# Redesigning an antibody against a Clostridiaceae protein

The target was a putative restriction endonuclease domain-containing protein from Clostridiaceae.

Target sequence: MEPNKLENSLLKEEWINNVKYMSPRPIYNHIELQGELYLQLKNYFKKSCNVSIEAALFLTKEDPTIIKSDKNSIDNLIKSKKAEVAPDVAVYCDKNQIFYRGYIGIPQLIIEVLSPSNPDDDLISKKDLYEEYGVPEYWIVSPMSKKIWIYSLVNNKYELKHSCTLNEKFNAIRFKDLEIDLSEVELIEED

Starting antibody Fv, each chain numbered sequentially: VH: EVQLVQSGAEVKKPGESLKISCKGSGYTFTDYAMGWVRQMPGKGLEWMGMILILYEILRYSPSFQGQVTISADKSITTAYLQWSSLKASDTAMYYCARINPKRSFTAYDPWGQGTLVTVSS VL: DIVMTQTPLSSPVTLGQPASISCRSSQSVVNRQGDIGLSWLQQRPGQPPRLLIYKASNRFSGVPDRFSGSGAGTDFTLKISRVEAEDVGVYYCMQYINNRSTFGGGTKVEIK

All structures and binding effects here were computed, and only experiments could confirm them.

## Round 1

Heavy P101A+K102F replaced a CDR-H3 proline resting against target D120 and a lysine salt-bridged to target D128. The predicted effect was negative. No reliable complex emerged, but losing the charge pair or the proline's rigidity may have mattered.

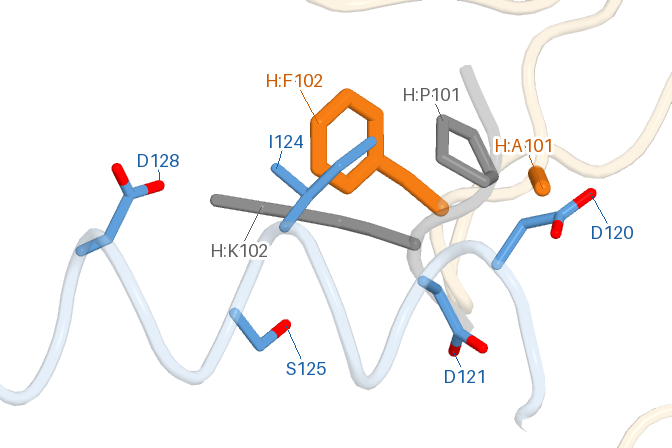
Heavy P101A+K102F near target D120 and D128, with old side chains gray, new ones orange and target residues blue. The close-ups each come from a single predicted structure, whose polar contacts are dashed; the text counts only contacts that most of the models share.

## Round 2

Heavy L52T+K102P removed the same salt bridge and a CDR-H2 leucine lying against target D120, L123 and I124. The pair was predicted to diminish binding. The antibody could not be placed with confidence, leaving the cause uncertain.

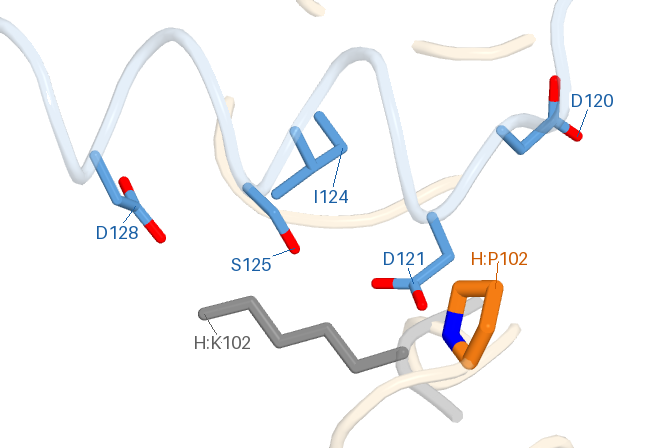
Heavy K102P, overlaid on the earlier pose, near target I124 and D128.

## Round 3

Heavy Y55R+R59K altered CDR-H2. The tyrosine had touched target L114, L123 and I140 and hydrogen-bonded to Y138 and the L123 backbone; the arginine had engaged target D120 and the P116 backbone. The changes were predicted to be severely damaging. No dependable pose resulted, though a charge would plausibly suit the tyrosine's hydrophobic surroundings poorly.

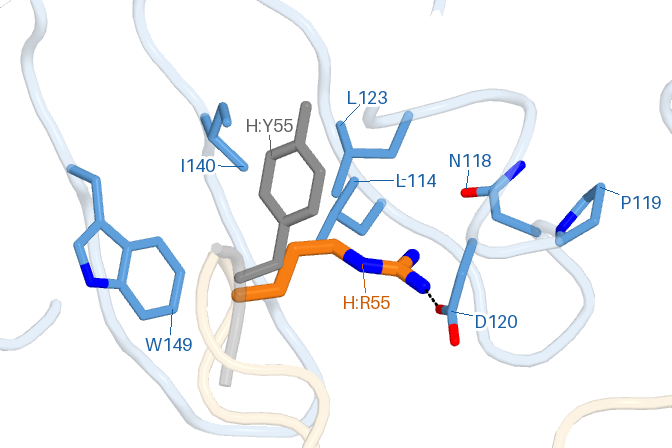
Heavy Y55R among target L114, L123, I140 and W149.

## Round 4

Light R32K+Q33K replaced a CDR-L1 arginine lacking steady contact and a glutamine grazing target K20, Y21 and M22. This was predicted to stabilize the complex and became the parent sequence. Both lysines lay against target V19, and light K32 also reached target Y21 and salt-bridged to D122. Heavy F105 settled against target D120 and D121. Extra positive charge probably suited this acidic stretch.

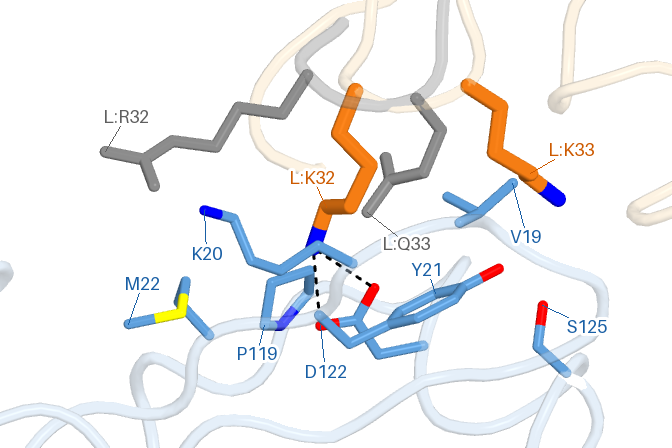
Light R32K+Q33K near target V19, Y21 and D122, with the old binder overlaid on the new pose.

## Round 5

Heavy Y55V + light N31W exchanged a tyrosine contacting target L123 and I140 and an asparagine skimming target D121. By the model, the variant was far less likely to bind. The valine touched target L114, I140 and W149, while the tryptophan found no lasting partner. The pose shifted and heavy R59 lost its backbone hydrogen bonds, perhaps because valine could not reproduce tyrosine's anchoring.

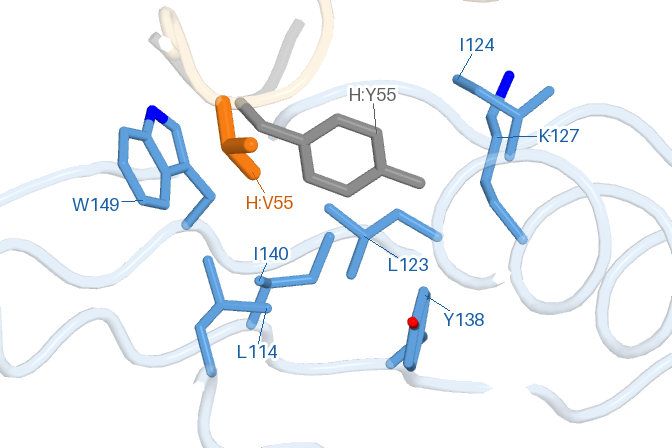
Heavy Y55V among target L114, L123, I140 and W149.

## Round 6

In heavy L54Y+F105Y, the outgoing leucine had contacted target K127 and Y151, and the phenylalanine target D120 and D121. The pair was predicted to destabilize the complex. Heavy Y54 added target Y138 and I140, but heavy Y105 disengaged and light K32 lost its salt bridge. These losses may have outweighed the new packing.

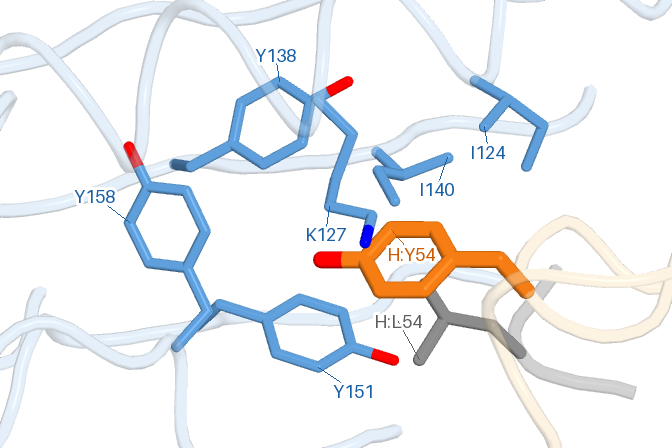
Heavy L54Y beside target K127, Y138, I140 and Y151.

## Round 7

Heavy L54I+F105E revisited those residues, which lay against target K127 and Y151, and D120 and D121, respectively. The predicted effect was negative. Isoleucine kept only target K127, and glutamate made no steady contact, possibly repelled by the target's aspartates.

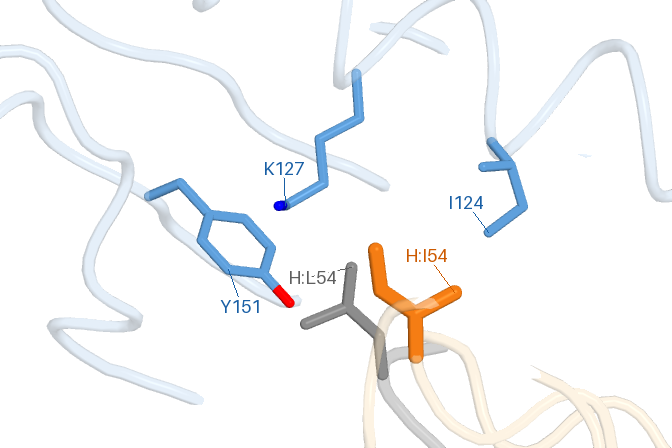
Heavy L54I near target I124, K127 and Y151.

## Round 8

Light K32R restored the original arginine where lysine had touched target V19 and Y21 and paired with D122. The change was predicted to boost binding greatly, giving a new parent sequence. Arginine kept the salt bridge, contacted target Y21, M22 and P119, and hydrogen-bonded to the M22 backbone, probably helped by its broader charged group. Only light Q33K now differed from the start, so that change accounted for the net gain.

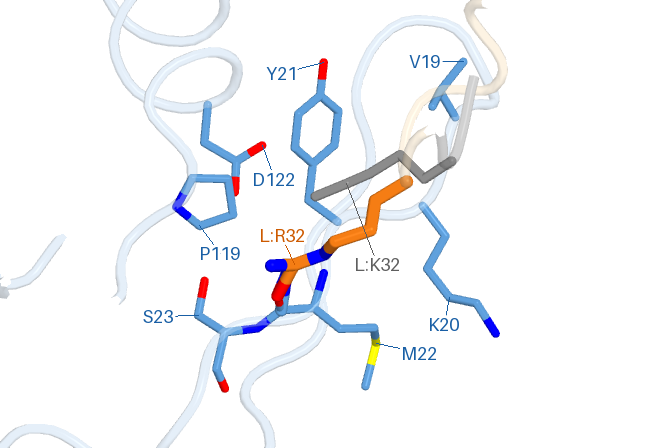
Light K32R among target Y21, M22, P119 and D122.

## Round 9

Heavy F105Y + light K33E replaced a ring lying on target D120, D121 and I124 and a lysine hydrogen-bonded to target S125. The combination was predicted to be highly damaging. In a shifted pose, the tyrosine had no stable contact and the glutamate only brushed target K20. Reversing a charge near the acidic stretch probably contributed.

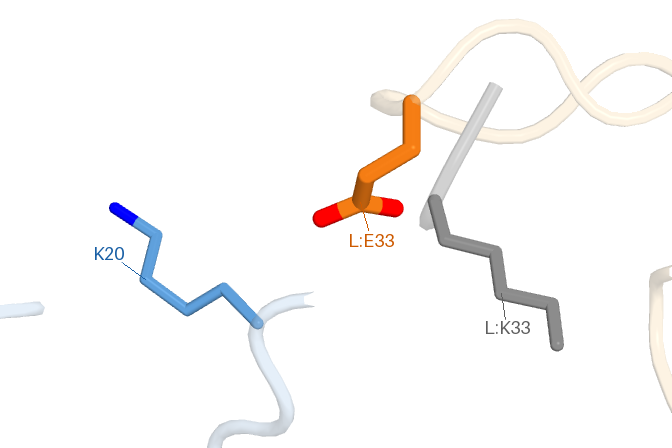
Light K33E near target K20, with the old binder overlaid on the new pose.

## Round 10

Heavy S104R+F105R changed a serine grazing target D121 and the phenylalanine against target D120, D121 and I124. This was predicted to destabilize the complex severely. The pose moved, heavy R104 merely skimmed target V19, and heavy R105 held no contact. Positive charge apparently needed suitable geometry to help.

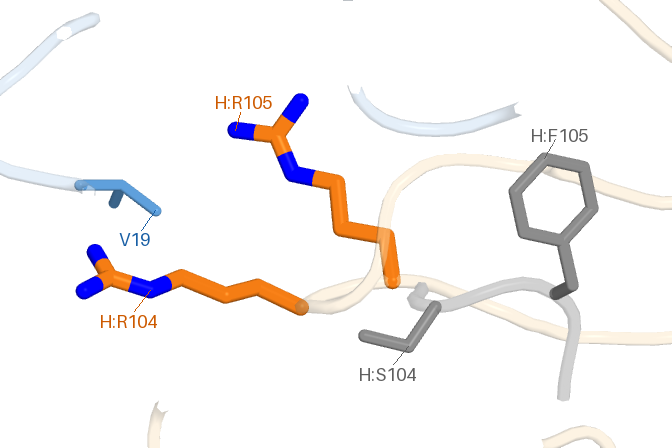
Heavy S104R+F105R near target V19, with the old binder overlaid on the new pose.

## Round 11

Light K33F+N99D replaced the lysine bonded to target S125 and a CDR-L3 asparagine that touched target P119 and hydrogen-bonded to the N118 and D120 backbone. The predicted effect was strongly negative. Phenylalanine met target V19, Y21 and D121, while aspartate lost the bond to target N118 and sat close to acidic D120. Both changes plausibly worsened the charge match.

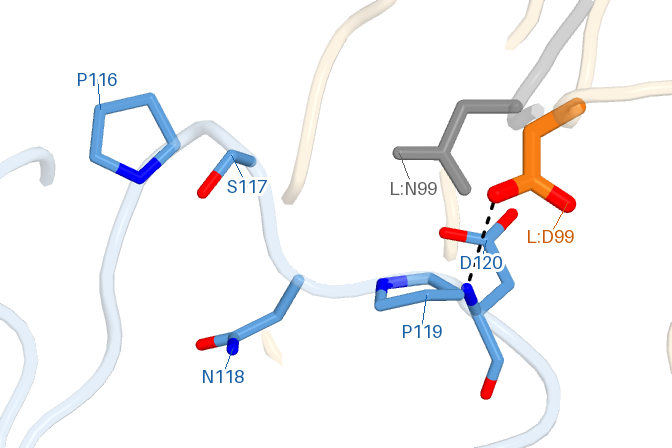
Light N99D beside target N118, P119 and D120.

## Round 12

Heavy R59N+F105R removed an arginine bonded to target D120 and the P116 and N118 backbone, along with the ring on target D120, D121 and I124. Binding became much less likely, by the model. No trustworthy pose was found, although asparagine probably lacked the reach and charge to stand in for arginine.

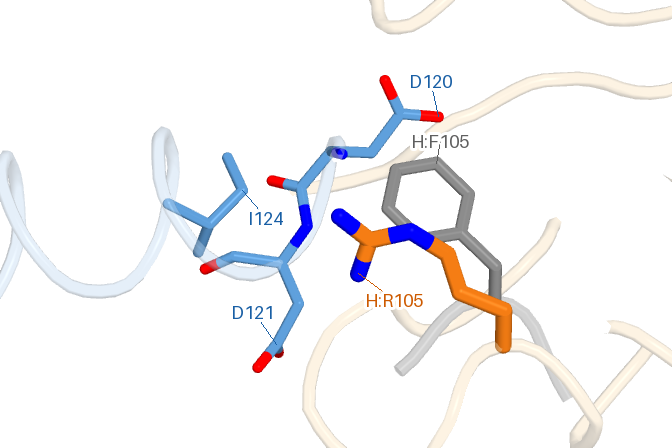
Heavy F105R near target D120, D121 and I124.

## Round 13

Heavy L52W + light R32K replaced a leucine now only grazing target L123 and the arginine contacting target Y21, M22, P119 and D122. The pair was predicted to be advantageous and became the parent sequence. Tryptophan covered target D120, L123 and I124, lysine resumed its round 4 contacts, and light Y96 gained a hydrogen bond to target D120. Only heavy W52 distinguished this design from the less favored round 4 sequence, suggesting that its larger ring filled the space better.

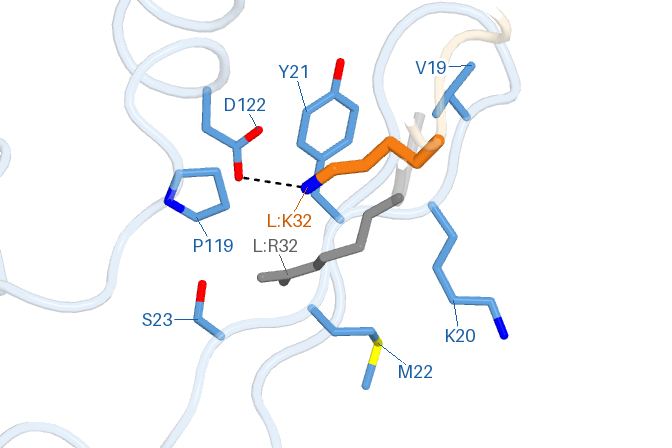
Light R32K among target V19, Y21, M22 and D122.

## Round 14

Heavy R59L alone replaced the arginine that salt-bridged to target D120 and hydrogen-bonded to the P116 and N118 backbone. It was predicted to diminish binding sharply. Leucine scarcely reached target D120, and light K33 and N99 also lost contacts. The arginine's polar bonds seemed to support the wider interface.

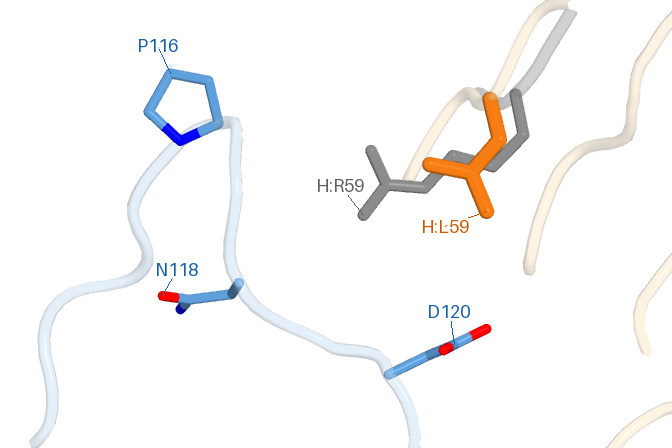
Heavy R59L beside target P116, N118 and D120.

## Round 15

Heavy W52L + light K33N exchanged the tryptophan on target D120, L123 and I124 and a lysine engaging target V19, Y21, D121 and S125. The predicted effect was markedly negative. Leucine kept the tryptophan's partners, but asparagine only brushed target K20 and Y21, and the pose shifted. Reduced bulk and the lost salt bridge to target D121 may both have contributed.

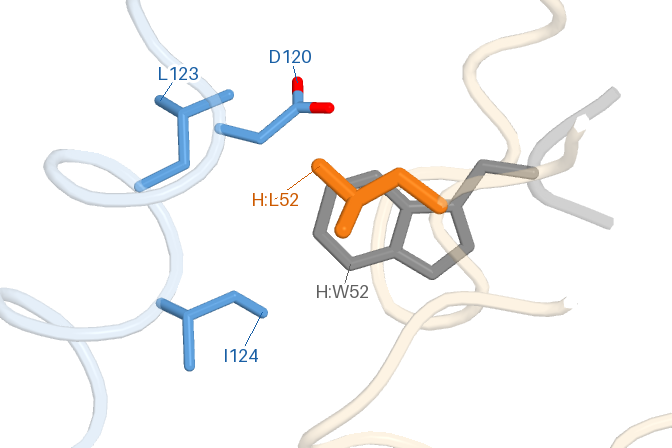
Heavy W52L against target D120, L123 and I124.

## Round 16

Heavy M50N+Y55I replaced a methionine skimming target D120 and the tyrosine that touched target L123, I140 and W149 and hydrogen-bonded to Y151. The changes were predicted to be very damaging. No reliable structure explained why, though losing the tyrosine was a likely contributor, as in rounds 3 and 5.

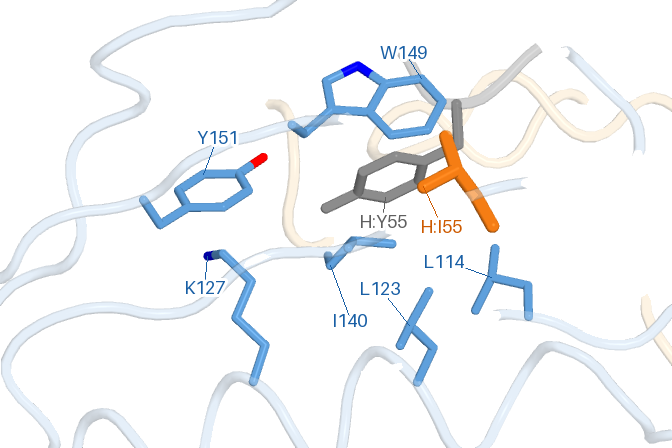
Heavy Y55I among target L123, I140, W149 and Y151.

## Final design

The best design came from round 13 and carried heavy L52W + light R32K+Q33K. By the model, it was far more likely to bind than the start.

Final sequence: VH: EVQLVQSGAEVKKPGESLKISCKGSGYTFTDYAMGWVRQMPGKGLEWMGMIWILYEILRYSPSFQGQVTISADKSITTAYLQWSSLKASDTAMYYCARINPKRSFTAYDPWGQGTLVTVSS VL: DIVMTQTPLSSPVTLGQPASISCRSSQSVVNKKGDIGLSWLQQRPGQPPRLLIYKASNRFSGVPDRFSGSGAGTDFTLKISRVEAEDVGVYYCMQYINNRSTFGGGTKVEIK

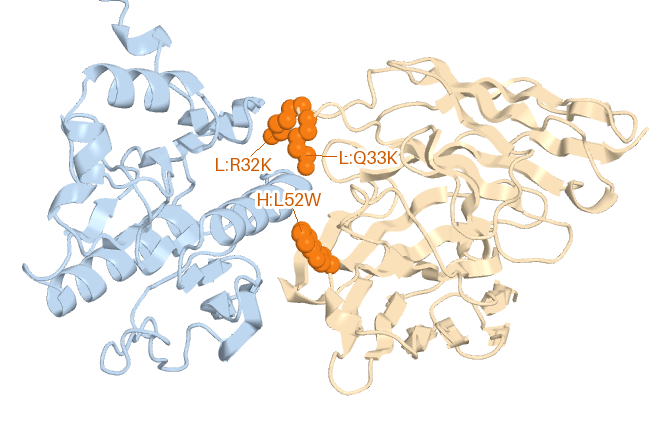
The final complex, with the target pale blue, the binder pale orange and the changed side chains as orange spheres.

## What this target wants from a binder

The predictions favored well-placed positive charges around the target's acidic stretch: heavy R59 at target D120, light K33 at target D121, and a basic residue at light 32 for target D122. Arginine won the direct comparison at light 32 but was never tried with heavy W52. Hydrogen bonds from heavy R59 and light N99 held the adjoining target backbone.

The favored packing was aromatic: tryptophan at heavy 52 against target L123 and I124, tyrosine at heavy 55 among target L123, I140 and W149, and phenylalanine at heavy 105 over target D120. Support for the last two came only from paired changes. Nearby, heavy L54 contacted target W149 and heavy E56 paired with target K147.

The predictions disfavored removing heavy R59, and variants that replaced heavy Y55, heavy F105 or light K33, or brought acidic side chains toward the target's aspartates. Adding arginines to CDR-H3 was also disfavored, suggesting that positive charge helped only where it could reach a partner.